Designing a minibinder for ornithine aminotransferase

The target is ornithine aminotransferase: MKMFIDKDSWGRFSINDLSERDLRLFYEALRIYAQANLGRIHPEDNVRIFGFSSEFFQALNEKKPSPGNVLPGACVID

The starting minibinder is: SKEEEEERKKDLEQDIMLLIDAIKFFQRKVKEMGEGEKKEKKRYEEAIDALKKTLSKLYKMTKYIPIDEDVLEKAEEILAQ

A model of the two together, with the target as the first chain:
């Protein structure tokens, strides 16, 4: 299944069915953009880009517990 | 895998350093603004606050993704402001 964009009944957009590879591509593209354009983009957009970086790390470092594999103290990020 | 863990370490270190650079750049912009730039100054001050909150989130991730001590110390310096 390929990535698609959806709009809900509240007018909000989502990007769906991202593979890990797709997500990393977005992360790297935004990092390169922010690095190359510091001082040339709106300060609010810098906040958005680094906010995405935070979400990226949370999503990729989430370890979802299953009954047979969970060690005590495992971190799960929803 | 070991390669994935090292990649995540480097990514987190790079993002923390870029975030610190952005915060310092915006702080310098605020210092350079005069009395006639009150609205623009507020925009940058609000962004600095938001970026520091993001830095705090990334700093908490260092519990799970250990990073170079030099980078950790620089993050702590900003968060102590």
């Amino acid at each position: 299944m390929k990535m698609f964009i959806d709009k809900d009944s509240w007018g909000r957009f989502s990007i769906n069915d991202l593979s890990e590879r797709d997500l990393r591509l977005f992360y790297e593209a935004l990092r390169i953009y922010a690095q190359a354009n510091l001082g040339r983009i709106h300060p609010e957009d810098n906040v958005r880009i680094f906010g995405f970086s935070s979400e990226f790390f949370q999503a990729l470092n989430e370890k979802k517990p299953s009954p047979g594999n969970v060690l005590p103290g495992a971190c799960v990020i929803d | 895998s070991k390669e994935e863990e090292e990649e995540r370490k480097k990514d987190l270190e790079q993002d923390i350093m870029l975030l610190i650079d952005a915060i310092k750049f915006f702080q310098r912009k605020v210092k350079e603004m005069g009395e006639g730039e009150k609205k623009e100054k507020k925009r940058y001050e609000e962004a600095i606050d938001a970026l520091k909150k993001t830095l705090s989130k990334l700093y908490k991730m260092t519990k799970y993704i250990p990073i170079d001590e030099d980078v950790l110390e620089k993050a702590e310096e900003i968060l102590a402001q």

Every structure and binding effect described here is predicted by computer, and none has been measured in a laboratory.

1. Problem: What does isoleucine in place of the binder's Leu12 do? Solution: Computed binding stays about the same, and the starting design remains the current lead. Both side chains rest against target Phe57 from the first helix, so this contact seems indifferent to where they branch.

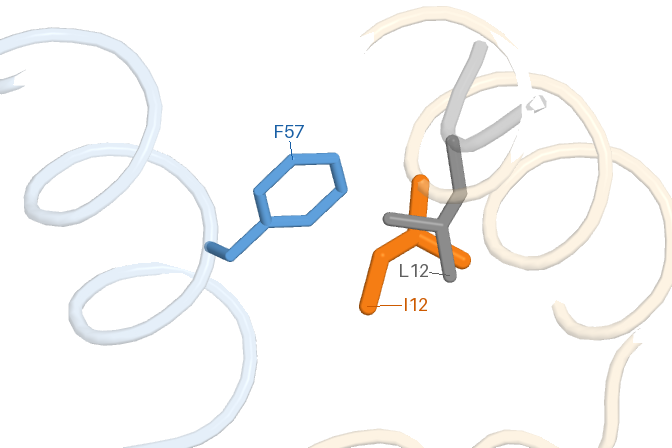
Isoleucine in place of Leu12 beside target Phe57, with the old side chain gray, the new one orange and the target blue. Dashes in these pictures mark polar contacts in a single prediction; a bond that most other predictions lack is treated as absent in the text.

2. Problem: How do lysine in place of Arg43 and tyrosine in place of Leu51 affect the second helix? Solution: They are predicted to impair binding and are dropped. Arg43 had bonded to target His42 and Glu44, while Leu51 lay against target Val47 and Phe50. The variant cannot be placed reliably, so its contacts offer no explanation.

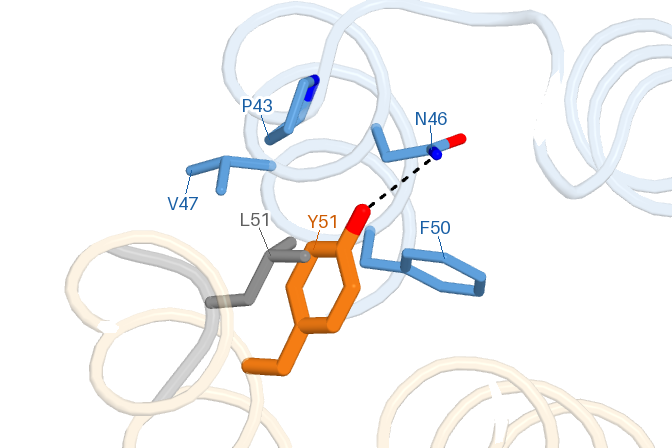
Tyrosine in place of Leu51, with target Pro43, Asn46, Val47 and Phe50.

3. Problem: What about leucine in place of Tyr44 and serine in place of Met61? Solution: Computed binding holds level, and the lead stands. Leucine preserves the contact with target Pro43. Serine gives up methionine's contacts with target Gln58 and Asn61 and only grazes Phe57, suggesting that a long side chain is dispensable here.

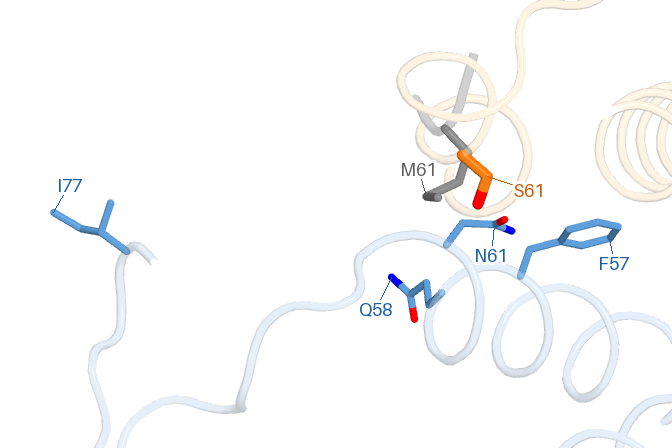
Serine in place of Met61, with target Phe57, Gln58 and Asn61.

4. Problem: What follows from methionine in place of Asp11 and serine in place of Arg43? Solution: Computed binding goes down, so neither stays. Methionine still meets target Tyr27 and Phe57 but cannot form aspartate's salt bridges to target Arg24 and Arg31. Serine loses the bonds to target His42 and Glu44. Either loss could be responsible.

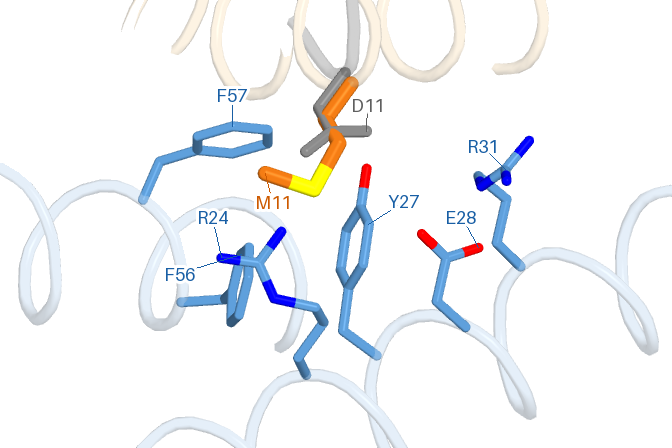
Methionine in place of Asp11, with target Arg24, Tyr27, Arg31 and Phe57.

5. Problem: How does the binder fare with arginine in place of Glu7 and phenylalanine in place of Tyr44? Solution: Computed binding goes up, making this the current lead. Position 7 trades a salt bridge with target Arg24 for one with target Glu28, despite now sharing Arg24's charge. Phenylalanine keeps the contact with target Pro43. The new bridge may help, but this step does not separate the changes.

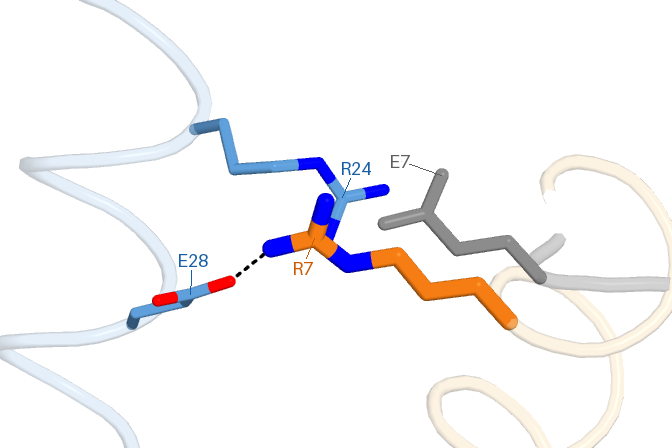
Arginine in place of Glu7, with target Arg24 and Glu28.

6. Problem: What happens with tryptophan in place of Asp11 and asparagine in place of Phe44? Solution: The variant is less likely to bind, by the model, and is set aside. Tryptophan touches more of the target but forfeits position 11's bridges to target Arg24 and Arg31. Asparagine hardly reaches target Pro43.

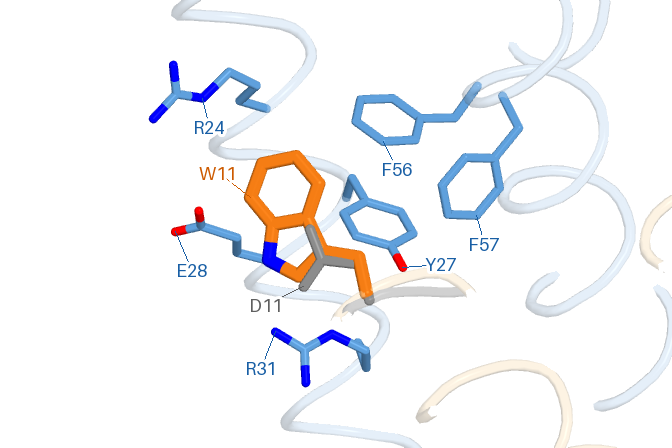
Tryptophan in place of Asp11, with target Arg24, Tyr27, Arg31 and Phe57.

7. Problem: What does asparagine in place of Phe44 do alone? Solution: Predicted binding is essentially unchanged, and the lead keeps phenylalanine. Losing most of the contact with target Pro43 costs little, which points to tryptophan as the trouble in the previous step.

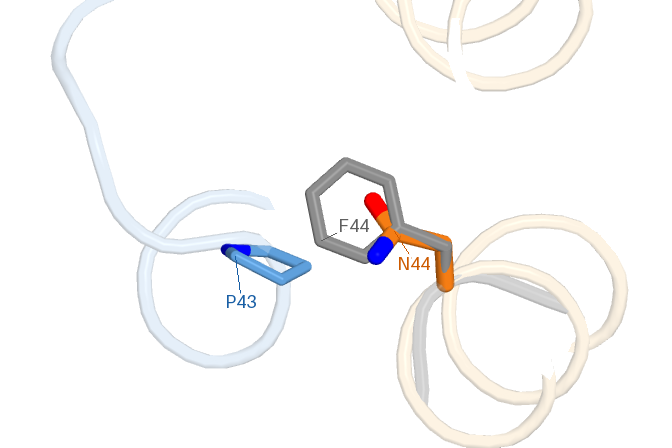
Asparagine in place of Phe44 near target Pro43, with the old binder overlaid on the new pose.

8. Problem: Does glutamate in place of Gln14 matter on the first helix? Solution: Computed binding scarcely moves, so glutamine stays. A hydrogen bond to target Arg31 becomes a salt bridge. That arginine already pairs with the binder's Asp11, so another acid may add little.

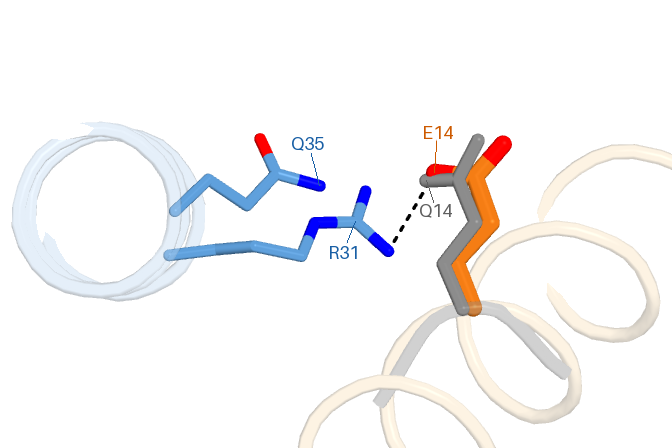
Glutamate in place of Gln14, with target Arg31 and Gln35.

9. Problem: How about isoleucine in place of Asp11? Solution: This change is predicted to impair binding and is not kept. Isoleucine touches target Arg24 and Phe57, but the salt bridges disappear, along with the backbone hydrogen bond to target Tyr27. Hydrophobic contact appears to be a poor substitute for a negative charge beside these arginines.

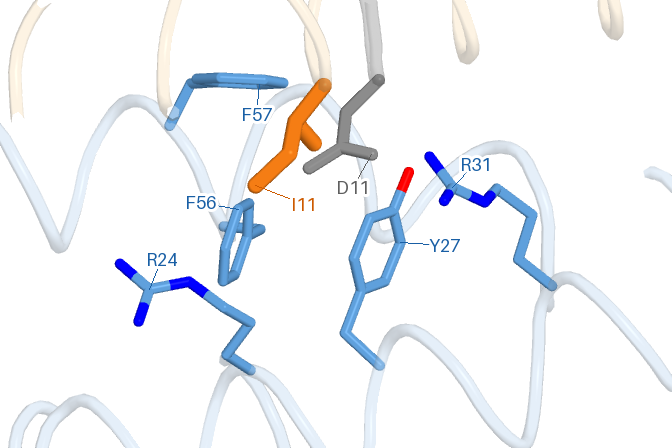
Isoleucine in place of Asp11, with target Arg24, Tyr27, Arg31 and Phe57.

10. Problem: What comes of histidine in place of Phe26 and valine in place of Leu51? Solution: Computed binding goes down, leaving the lead as it is. Histidine stays against target Pro43 and hydrogen-bonds to the backbone of target Ile41. Both positions lose target Asn46, however, and the shorter valine also loses target Phe50. Thinner coverage of this patch may explain the decline.

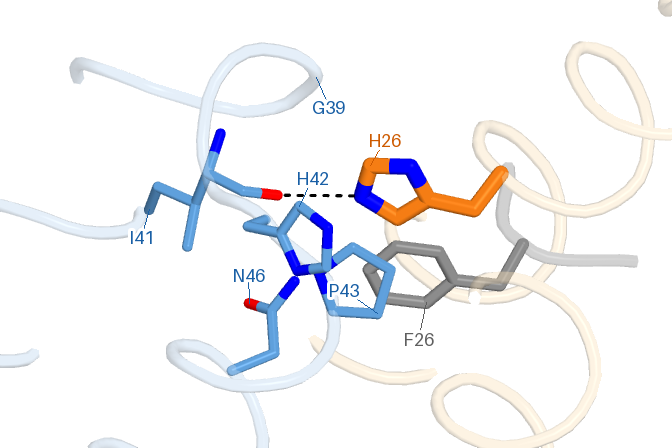
Histidine in place of Phe26, with target Ile41, Pro43 and Asn46.

11. Problem: What if valine in place of Leu51 comes with tyrosine in place of Leu12? Solution: The model finds binding about as likely as before, and neither is adopted. Tyrosine maintains the contact with target Phe57. Here valine retains target Phe50 while losing Asn46 and Val47, so its effect may depend on the accompanying change.

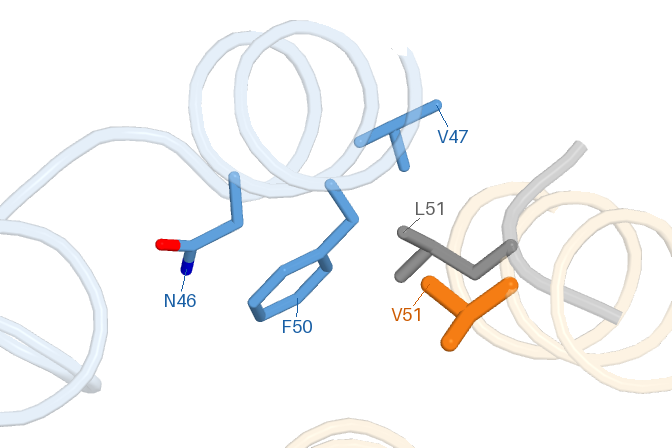
Valine in place of Leu51, with target Asn46, Val47 and Phe50.

12. Problem: How do glutamate in place of Asp11 and phenylalanine in place of Ala50 perform? Solution: Together they make binding less likely, by the model, and are discarded. The longer acid keeps the bridge to target Arg24, but misses Arg31 and approaches the negatively charged target Glu28. Phenylalanine, like alanine, touches target Val47. The acid's length may matter, though bulk at position 50 could also contribute.

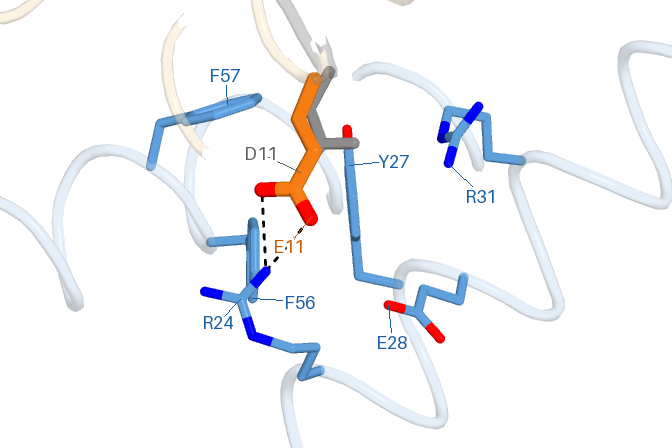
Glutamate in place of Asp11, with target Arg24, Glu28 and Arg31.

13. Problem: What is the effect of lysine in place of both Leu19 and Leu58? Solution: Computed binding goes down sharply, and the leucines stay. Leu19 had contacted target Phe50, which lysine only brushes, and position 58 loses target Phe57. The binder shifts, breaking Asp11's bridge to target Arg31. Charged side chains probably suit this aromatic surface poorly because burying them strips away their water.

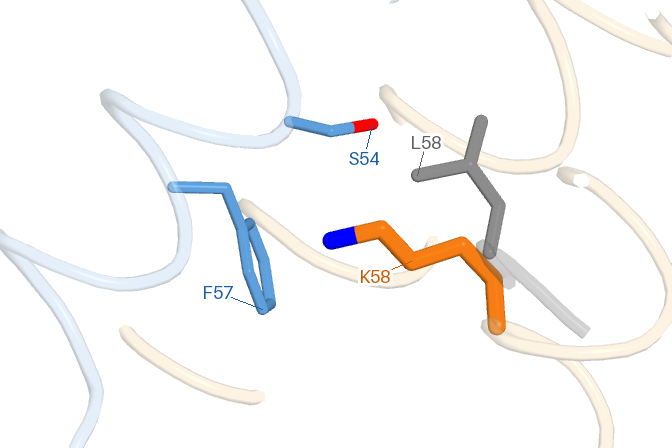
Lysine in place of Leu58, with target Ser54 and Phe57.

14. Problem: Does leucine in place of Arg7 make a difference? Solution: It is predicted to impair binding, so arginine remains. Leucine still leans on target Arg24 but has no charge to pair with target Glu28. The lost salt bridge apparently outweighs any relief from having two arginines close together.

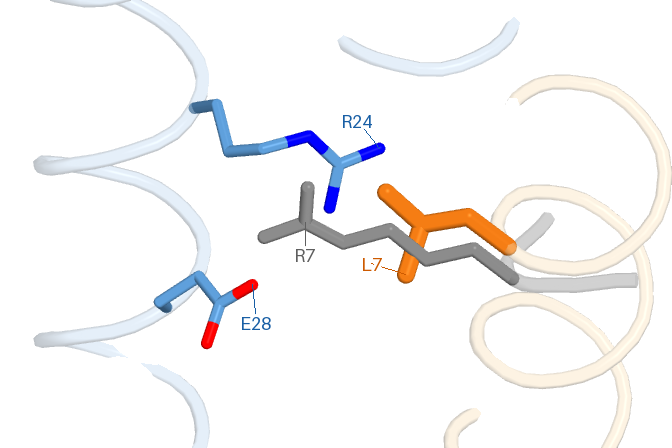
Leucine in place of Arg7, with target Arg24 and Glu28.

15. Problem: What about serine in place of Leu12 and isoleucine in place of Phe25? Solution: Computed binding holds steady, as does the lead. Serine nearly loses target Phe57, while isoleucine reaches target Leu38 as well as Gly39. Both positions seem tolerant, although a loss and a gain could be cancelling.

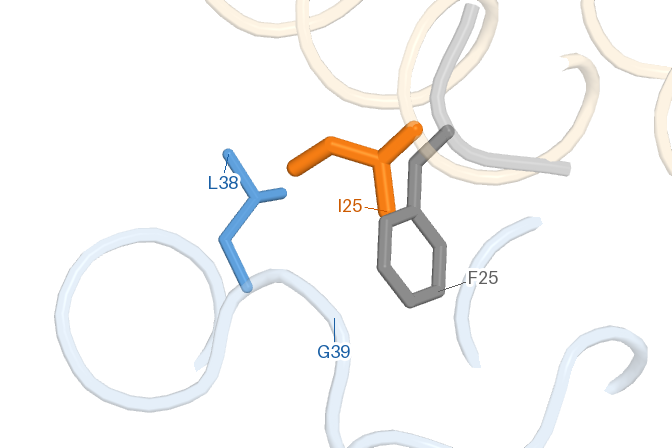
Isoleucine in place of Phe25, with target Leu38 and Gly39.

16. Problem: What does valine in place of Ala50 do on the second helix? Solution: No real difference in binding is predicted, and alanine stays. Either residue touches target Val47, and the extra methyl groups find no new partner.

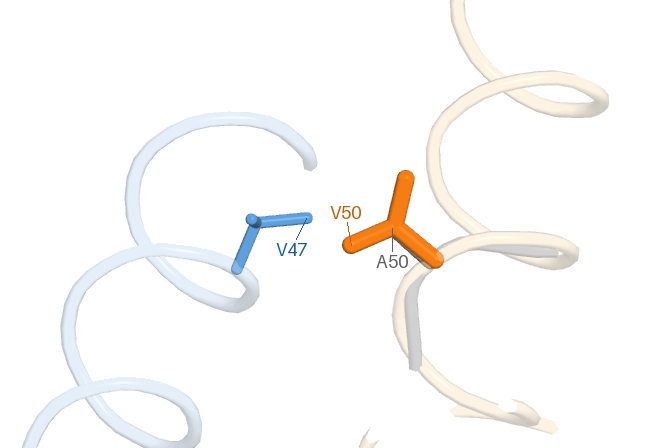
Valine in place of Ala50, with target Val47.

17. Problem: And valine in place of Ala22, on the first helix? Solution: This change is predicted to improve binding and joins the current lead. Alanine only skimmed target Leu38, Asn46 and Phe50, whereas valine settles against Asn46 and Phe50. The larger hydrophobic group plausibly fills space that alanine left empty.

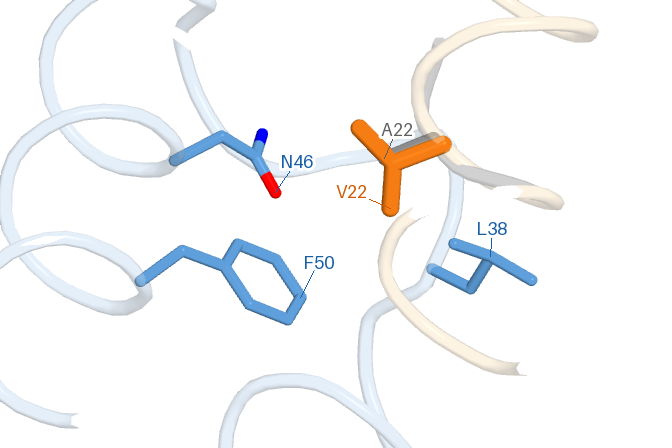
Valine in place of Ala22, with target Leu38, Asn46 and Phe50.

18. Problem: What happens with glutamate in place of Arg7 and phenylalanine in place of Arg8? Solution: Computed binding is about level, so both arginines stay. Glutamate bridges to target Arg24 but sits near the like-charged Glu28. Phenylalanine extends position 8's contact from target Leu60 to Phe57 and Asn61, possibly offsetting a cost at position 7.

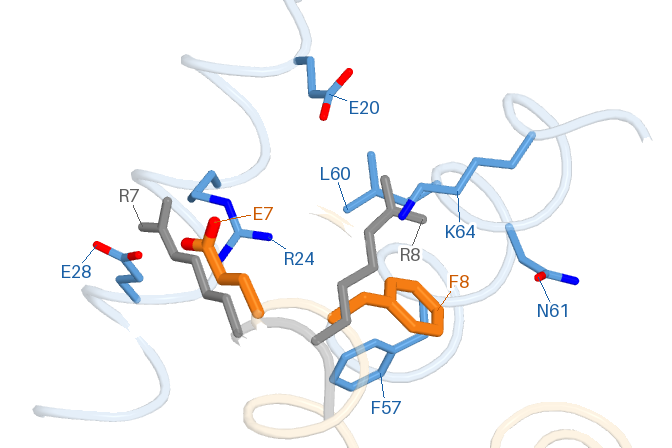
Glutamate in place of Arg7 and phenylalanine in place of Arg8, with target Arg24, Glu28, Phe57, Leu60 and Asn61.

19. Problem: How do aspartate in place of Phe25 and histidine in place of Phe26 fare? Solution: The variant is more likely to bind, by the model, and becomes the current lead. Aspartate makes little contact with target Gly39, whose backbone now accepts a hydrogen bond from the binder's Lys29. Histidine keeps target Pro43 and, unlike in step 10, hydrogen-bonds to target Asn46. These polar contacts may explain the gain, though neither change is tested alone.

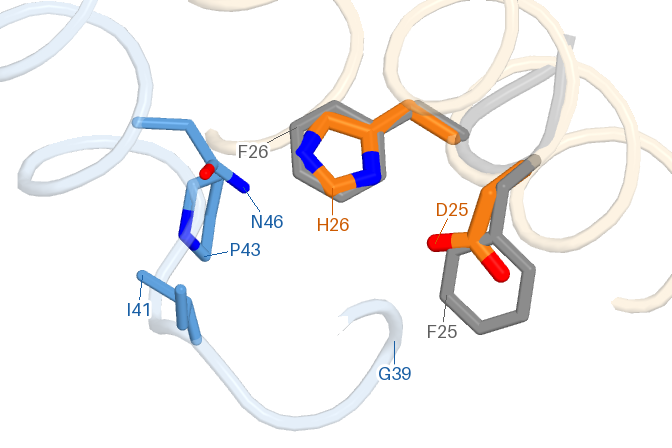
Aspartate in place of Phe25 and histidine in place of Phe26, with target Gly39, Pro43 and Asn46.

The best design overall carries Arg7, Val22, Asp25, His26 and Phe44, and its computed binding is far better than the start's: SKEEEERRKKDLEQDIMLLIDVIKDHQRKVKEMGEGEKKEKKRFEEAIDALKKTLSKLYKMTKYIPIDEDVLEKAEEILAQ

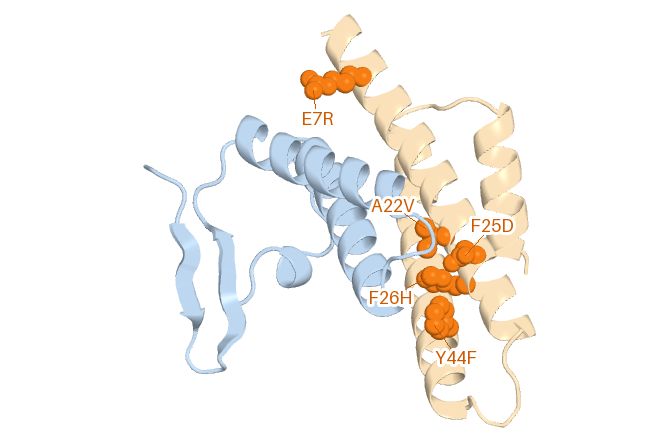
The final complex, with the target pale blue, the binder pale orange and side chains that differ from the start as orange spheres.

What does this target want from a binder? At its charged patch, the predictions favor aspartate at binder position 11, bridging target Arg24 and Arg31. Every variant replacing it fares worse, even the one with glutamate. At binder position 7, arginine reaching target Glu28 is preferred to leucine.

Along target Val47, Phe50 and Phe57, the predictions favor hydrophobic side chains: the binder's Leu19, Val22, Leu51 and Leu58, with valine at 22 supported by a change made alone. Near target Gly39 and Asn46, they favor the polar binder pair Asp25 and His26. Binder positions 12, 14, 44 and 61 appear more forgiving.

The modelled results argue against trading salt bridges for hydrophobic bulk and, most strongly, against putting lysines at binder positions 19 and 58 together, facing the target's aromatic rings.